Q: What is the target, and where is the site?

A: FliJ, a bacterial flagellar protein. The site is a helical surface mixing charged, polar and hydrophobic side chains.

Q: The target sequence is MAVPFHLQTLLDYRQLKERQAKQSLASALQRQEAVLVEINRMRAELDCLCRDFVRRQAEGLPAAEIDLYQRNIQLRQHQLHQLEDELQQKKAEVAEARNLLLKISTEKKSVERLRDRHEREQLQRQKRLEGAVLDEIALRNLGEMS

The starting antibody Fv is VH: EVKLLESGPGLVQPSQTLSLTCTVSGFSLTSYLVSWVRQPPGKGLEWIAAILPGGRIFYNSALKSRLSINRDTSKSQVFLKMNSLQTEDTAIYFCTRDKQLYVFAYWGPGTMVTVSS VL: DIQMTQSPPSLSASLGDKVTITCQASQDVGSYVAWYQQKPGKAPRQLIRYGSYLELGTPSRFSGSGSGRDFSFSISNVASEDIASYYCLQEYFGFTFGAGTKLEIK

How should I read the results?

A: Every structure and binding outcome here is predicted, not measured. H: and L: mark the binder's heavy and light chains, numbered sequentially; unprefixed residues are the target's. The parent is the best design so far.

Q: Round one tries H:Val103 to Ile, L:Tyr50 to His and L:Tyr92 to Leu. H:Val103 grazes Tyr13 and Lys17, L:Tyr50 packs against Leu100 and Ile104, and L:Tyr92's backbone hydrogen-bonds to Arg14. Is a colleague right to expect poorer binding?

A: Yes, predicted binding is far poorer. No reliable pose emerges, so contacts cannot explain why.

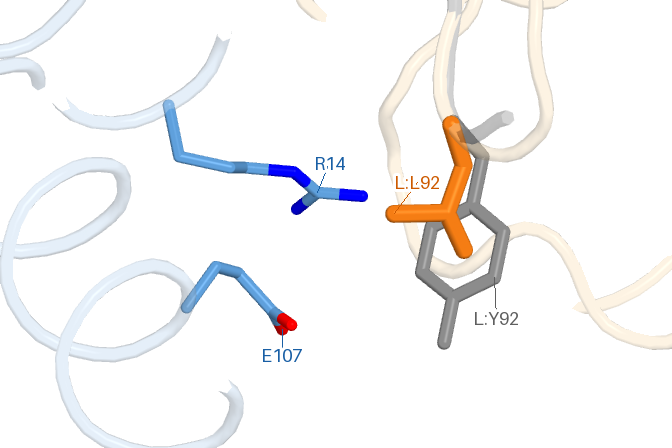
L:Tyr92 to Leu, overlaid on the parent's pose near Arg14 and Glu107, with the old side chain gray, the new orange and target residues blue. These views use one predicted model apiece and draw its polar contacts as dashes; some don't hold up in repeat predictions, and the text doesn't count them.

Q: L:Glu91 only brushes Tyr13. Is the binder improved by L:Glu91 to Asp?

A: It appears so in the prediction, and this becomes the parent. The aspartate packs against and hydrogen-bonds to Tyr13 and forms a salt bridge with Lys17. The shorter side chain probably places the same charge better.

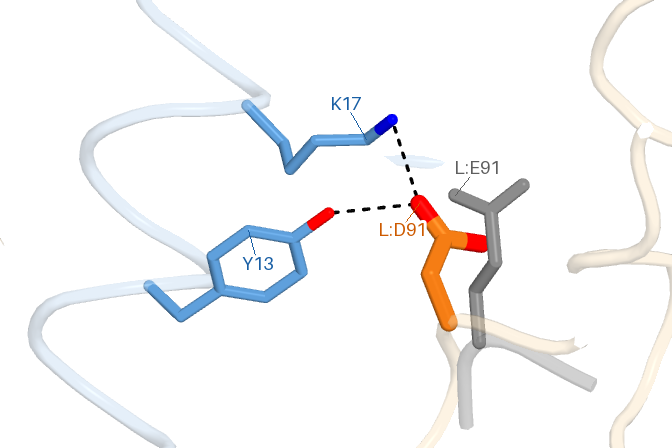
L:Glu91 to Asp, with Tyr13 and Lys17.

Q: Evaluate H:Gln100 to Glu, L:Gly30 to Leu and L:Tyr92 to Asp. H:Gln100's backbone bonds to Gln20, L:Gly30 has no steady contact, and L:Tyr92 lies against Arg14.

A: A better predicted binder; all three carry forward. H:Glu100 adds contact with Gln23 and Ser24 and a hydrogen bond to Ser27, L:Leu30 reaches Glu107, and L:Asp92 pairs with Arg14. Complementary charge and wider coverage plausibly help, though the credit cannot be divided.

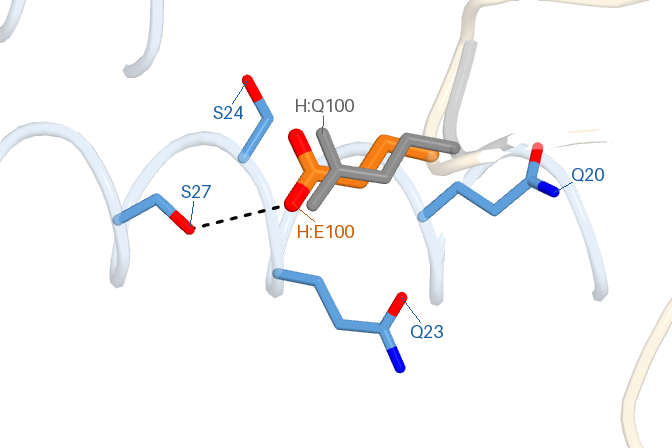
H:Gln100 to Glu, with Gln20, Gln23, Ser24 and Ser27.

Q: Take H:Leu52 to Val, L:Tyr50 to Ser and L:Leu56 to Ser. The leucines touch Asp12 and Arg31 respectively; the tyrosine covers Leu100 and Lys103 and hydrogen-bonds to Glu107. Is this variant stronger than the parent?

A: No, it is predicted weaker. H:Val52 touches Leu16 instead, L:Ser50 hardly reaches Leu100, and L:Ser56 loses contact. Smaller side chains probably leave gaps.

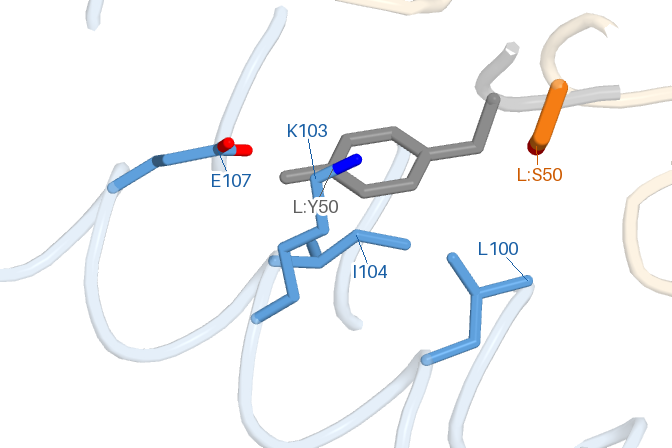
L:Tyr50 to Ser, with Leu100, Lys103, Ile104 and Glu107.

Q: H:Glu100 bonds to Gln20 and Ser27, H:Leu101 nestles among Lys17, Gln20, Ala21, Leu100 and Ile104, and L:Asp92 pairs with Arg14. Could H:Glu100 to Gln, H:Leu101 to Val and L:Asp92 to Tyr cost some grip?

A: Yes, the predicted grip loosens greatly, leaving no dependable pose. Removing two charges while shortening a central hydrophobic side chain may be too much.

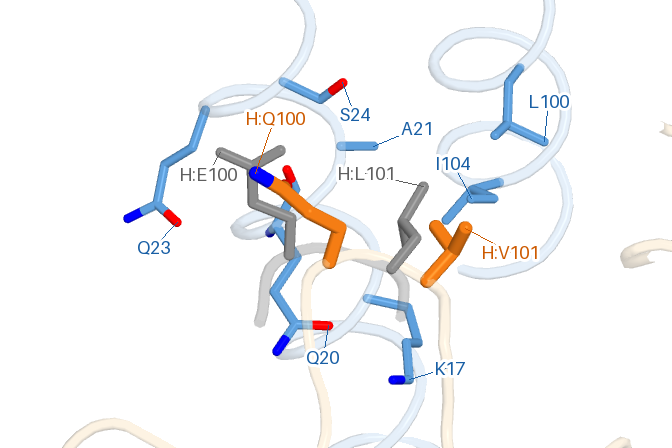
H:Leu101 to Val and H:Glu100 to Gln, with Gln20, Ala21, Ser24, Leu100 and Ile104.

Q: Next come H:Val103 to Asn, L:Tyr32 to Phe and L:Leu56 to Ala. The valine has no steady contact, the tyrosine touches Arg14, Lys17 and Ile104 and hydrogen-bonds to Glu107, and the leucine meets Arg31. Does the variant bind more poorly, as my colleague thinks?

A: Yes, far more poorly in the model. H:Asn103 bonds to Lys17, but L:Phe32 keeps only packing against Glu107, and L:Ala56 loses contact. The missing hydroxyl may contribute, though it is not tested alone.

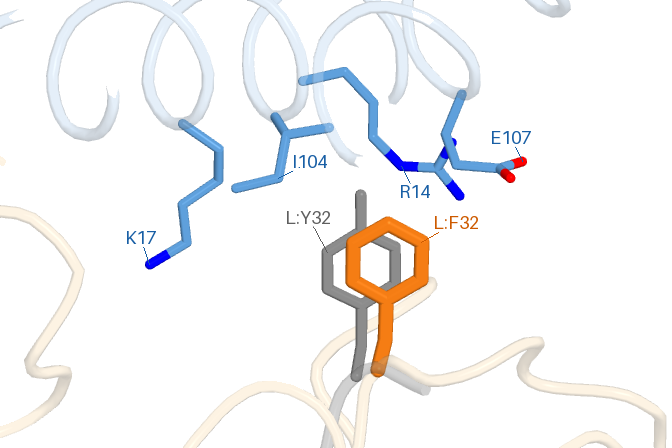
L:Tyr32 to Phe, with Arg14, Lys17, Ile104 and Glu107.

Q: H:Glu100 reaches Ser27, H:Leu101 spans Lys17 to Ile104, and L:Phe93 touches Thr9 and Leu10. Is the binder improved by H:Glu100 to Asp, H:Leu101 to Phe and L:Phe93 to Pro?

A: It appears not; predicted binding worsens. L:Pro93 adds Tyr13, but H:Asp100 makes only backbone bonds, to Lys17 and Gln20, and H:Phe101 loses both those residues. Aspartate may be too short to reach Ser27.

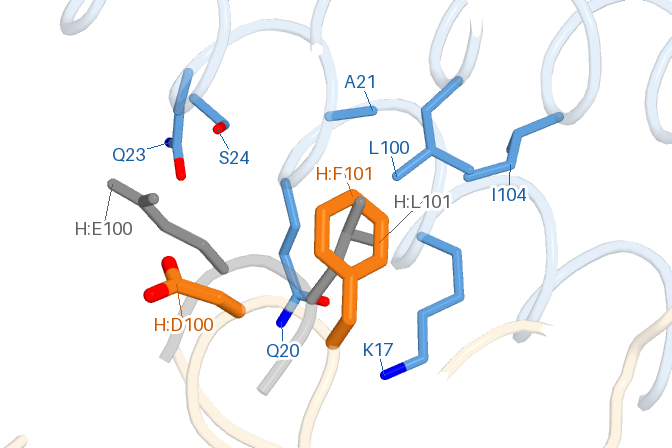
H:Leu101 to Phe and H:Glu100 to Asp, with Lys17, Gln20, Ser24, Leu100 and Ile104.

Q: Evaluate H:Asp98 to Leu, L:Leu56 to Tyr and L:Asp92 to Phe. The original residues respectively hydrogen-bond to Gln20, touch Arg31 and pair with Arg14.

A: A far worse predicted binder. H:Leu98 merely skims the target, L:Tyr56 makes no lasting contact, and L:Phe92 holds Arg14 only through its backbone. Hydrophobic side chains cannot replace the lost polar bonds, a likely cause.

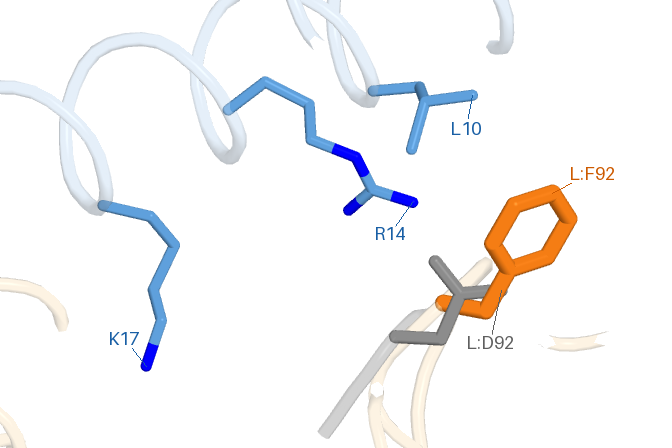
L:Asp92 to Phe, with Leu10, Arg14 and Lys17.

Q: L:Tyr50 lies against Leu100, Lys103 and Glu107. Does L:Tyr50 to Ala alone give a stronger binder?

A: No, a weaker one is predicted. Alanine keeps only Leu100, and nearby L:Tyr53 loses its bond to Lys103. This position seems to need bulk.

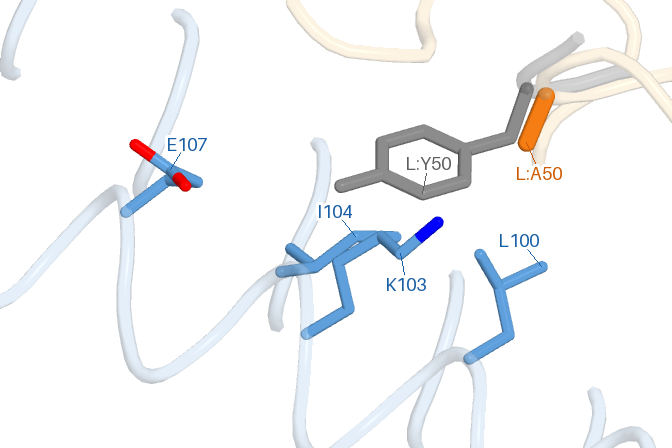
L:Tyr50 to Ala, with Leu100, Lys103, Ile104 and Glu107.

Q: H:Leu52 touches Asp12, H:Asp98 bonds to Gln20, and L:Asp91's backbone bonds to Lys17. Could H:Leu52 to Glu, H:Asp98 to Tyr and L:Asp91 to Phe cost some grip?

A: Yes, the modelled grip loosens sharply, and no credible pose remains. Glutamate might repel Asp12, and the two rings might crowd polar partners.

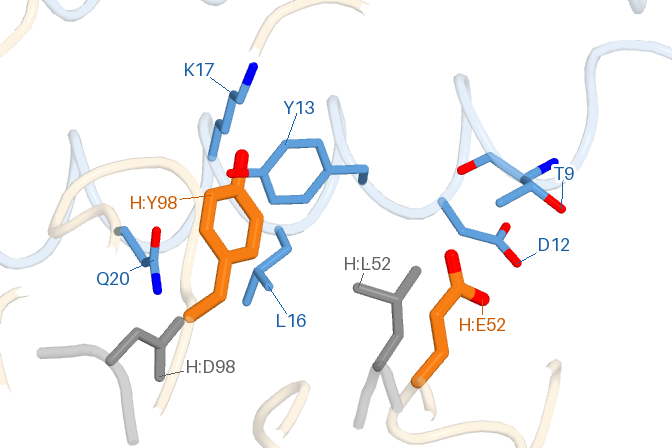
H:Leu52 to Glu and H:Asp98 to Tyr, overlaid on the parent's pose near Asp12, Tyr13, Leu16 and Gln20.

Q: Consider H:Leu33 to Tyr, H:Asp98 to Thr and H:Leu101 to Met. H:Leu33 touches Leu16, H:Asp98 bonds to Gln20, and H:Leu101 lies between Ala21 and Leu100. Is my colleague right to expect poorer binding?

A: No, predicted binding is comparable, and the parent stays. H:Tyr33 keeps Leu16, and H:Met101 retains most of leucine's packing. H:Thr98 loses the Gln20 bond, suggesting it is dispensable in this combination.

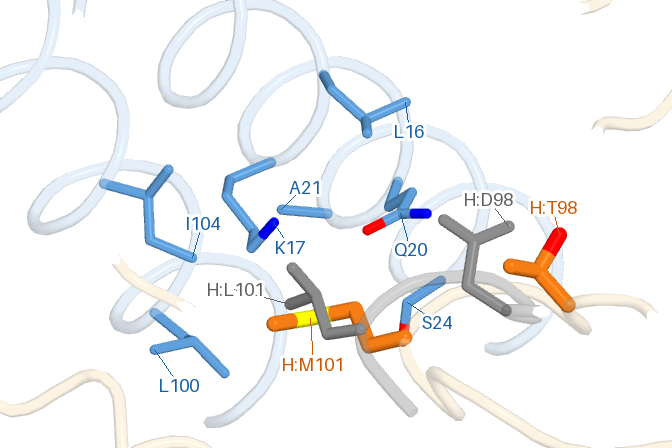
H:Leu101 to Met and H:Asp98 to Thr, with Gln20, Ala21, Leu100 and Ile104.

Q: H:Leu52 touches Asp12; L:Tyr50 touches Leu100, Lys103 and Glu107; L:Phe93 touches Thr9 and Leu10. Is the binder improved by H:Leu52 to Phe, L:Tyr50 to Met and L:Phe93 to Leu?

A: Computationally it appears so, and all three enter the parent. H:Phe52 covers Asp12, Tyr13 and Leu16, L:Met50 packs against Leu100 and Ile104, and L:Leu93 adds Tyr13. H:Ser31 and H:Pro53 now engage Arg19. Better hydrophobic fit overall probably outweighs the lost hydrogen bonds to Glu107 and Gln20.

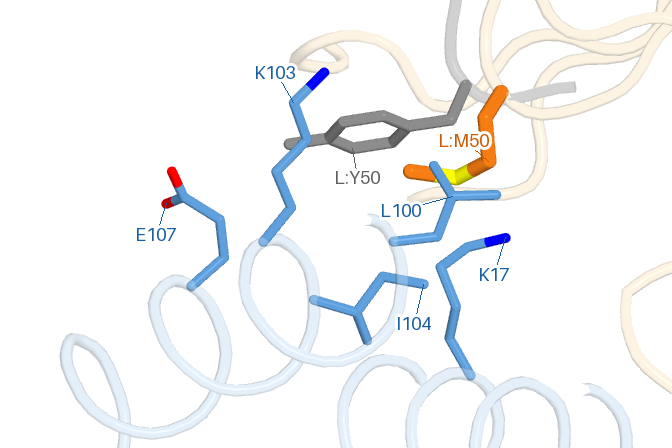
L:Tyr50 to Met, with Leu100, Lys103, Ile104 and Glu107.

Q: Evaluate H:Glu100 to Ala, L:Leu30 to Ser and L:Gly94 to Leu. The glutamate contacts Gln23, Ser24 and Ser27, the leucine touches Glu107, and the glycine grazes Tyr13.

A: A far worse predicted binder. L:Ser30 bonds to Lys103 and Glu107, and L:Leu94 packs against Tyr13, but H:Ala100 scarcely reaches the target and the Arg19 contacts vanish. Weakened heavy-chain anchoring may be responsible.

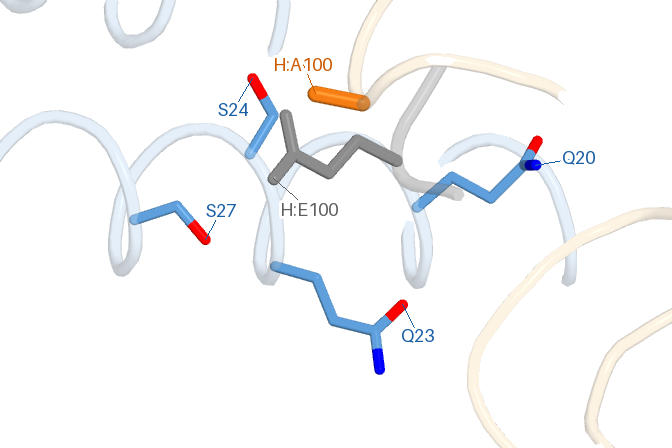
H:Glu100 to Ala, with Gln20, Gln23, Ser24 and Ser27.

Q: H:Phe52 covers Asp12, Tyr13 and Leu16, H:Glu100 bonds to Ser27, and L:Asp92 pairs with Arg14. Do H:Phe52 to Leu, H:Glu100 to Gln and L:Asp92 to Tyr give a stronger binder?

A: No, a far weaker one is predicted, without a trustworthy pose. The last two reversions also appear in round five, suggesting that one or both acids now matter greatly.

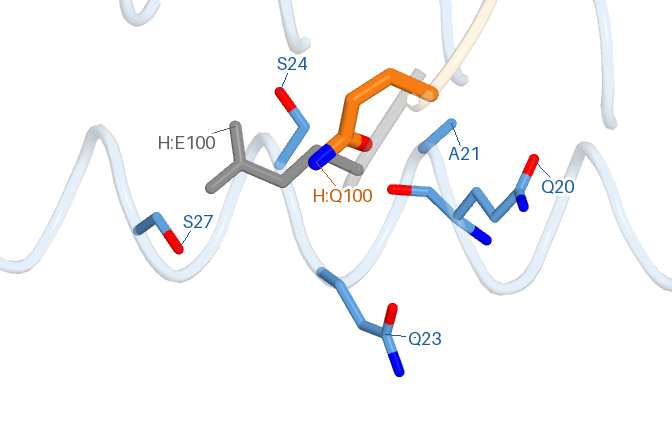
H:Glu100 to Gln, with Gln20, Gln23, Ser24 and Ser27.

Q: Which design is best overall?

A: Round twelve's, which also carries the substitutions from rounds two and three. It has a confidently modelled interface and far better predicted binding than the start.

Its sequence is VH: EVKLLESGPGLVQPSQTLSLTCTVSGFSLTSYLVSWVRQPPGKGLEWIAAIFPGGRIFYNSALKSRLSINRDTSKSQVFLKMNSLQTEDTAIYFCTRDKELYVFAYWGPGTMVTVSS VL: DIQMTQSPPSLSASLGDKVTITCQASQDVLSYVAWYQQKPGKAPRQLIRMGSYLELGTPSRFSGSGSGRDFSFSISNVASEDIASYYCLQDDLGFTFGAGTKLEIK

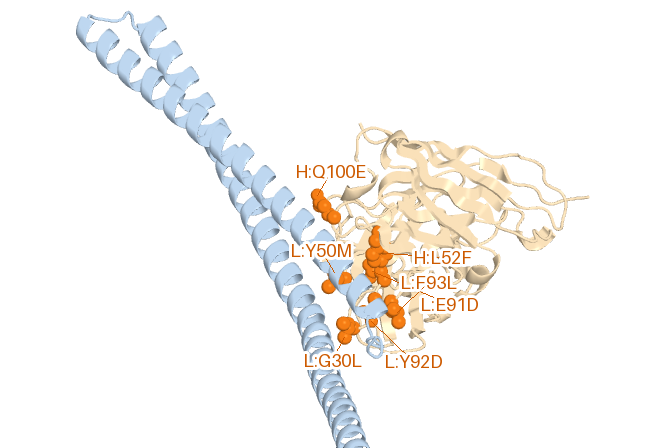
The final complex, target pale blue and binder pale orange, with side chains that differ from the start as orange spheres.

Q: What does this target want from a binder?

A: The predictions favor well-placed acids: L:Asp91 at Lys17, L:Asp92 at Arg14, and the longer H:Glu100 reaching Ser27. They favor substantial hydrophobic side chains on two patches: H:Phe52 and L:Leu93 around Tyr13, and H:Leu101 and L:Met50 against Leu100 and Ile104. L:Tyr32 adds packing, while H:Arg56 and L:Arg49 pair with Asp12 and Glu96.

They disfavor small residues at L:50, removing or shortening those acids, bulky replacements at H:98, and an acid facing Asp12. Only L:Glu91 to Asp and L:Tyr50 to Ala are tested alone, so the other preferences are inferred from combinations.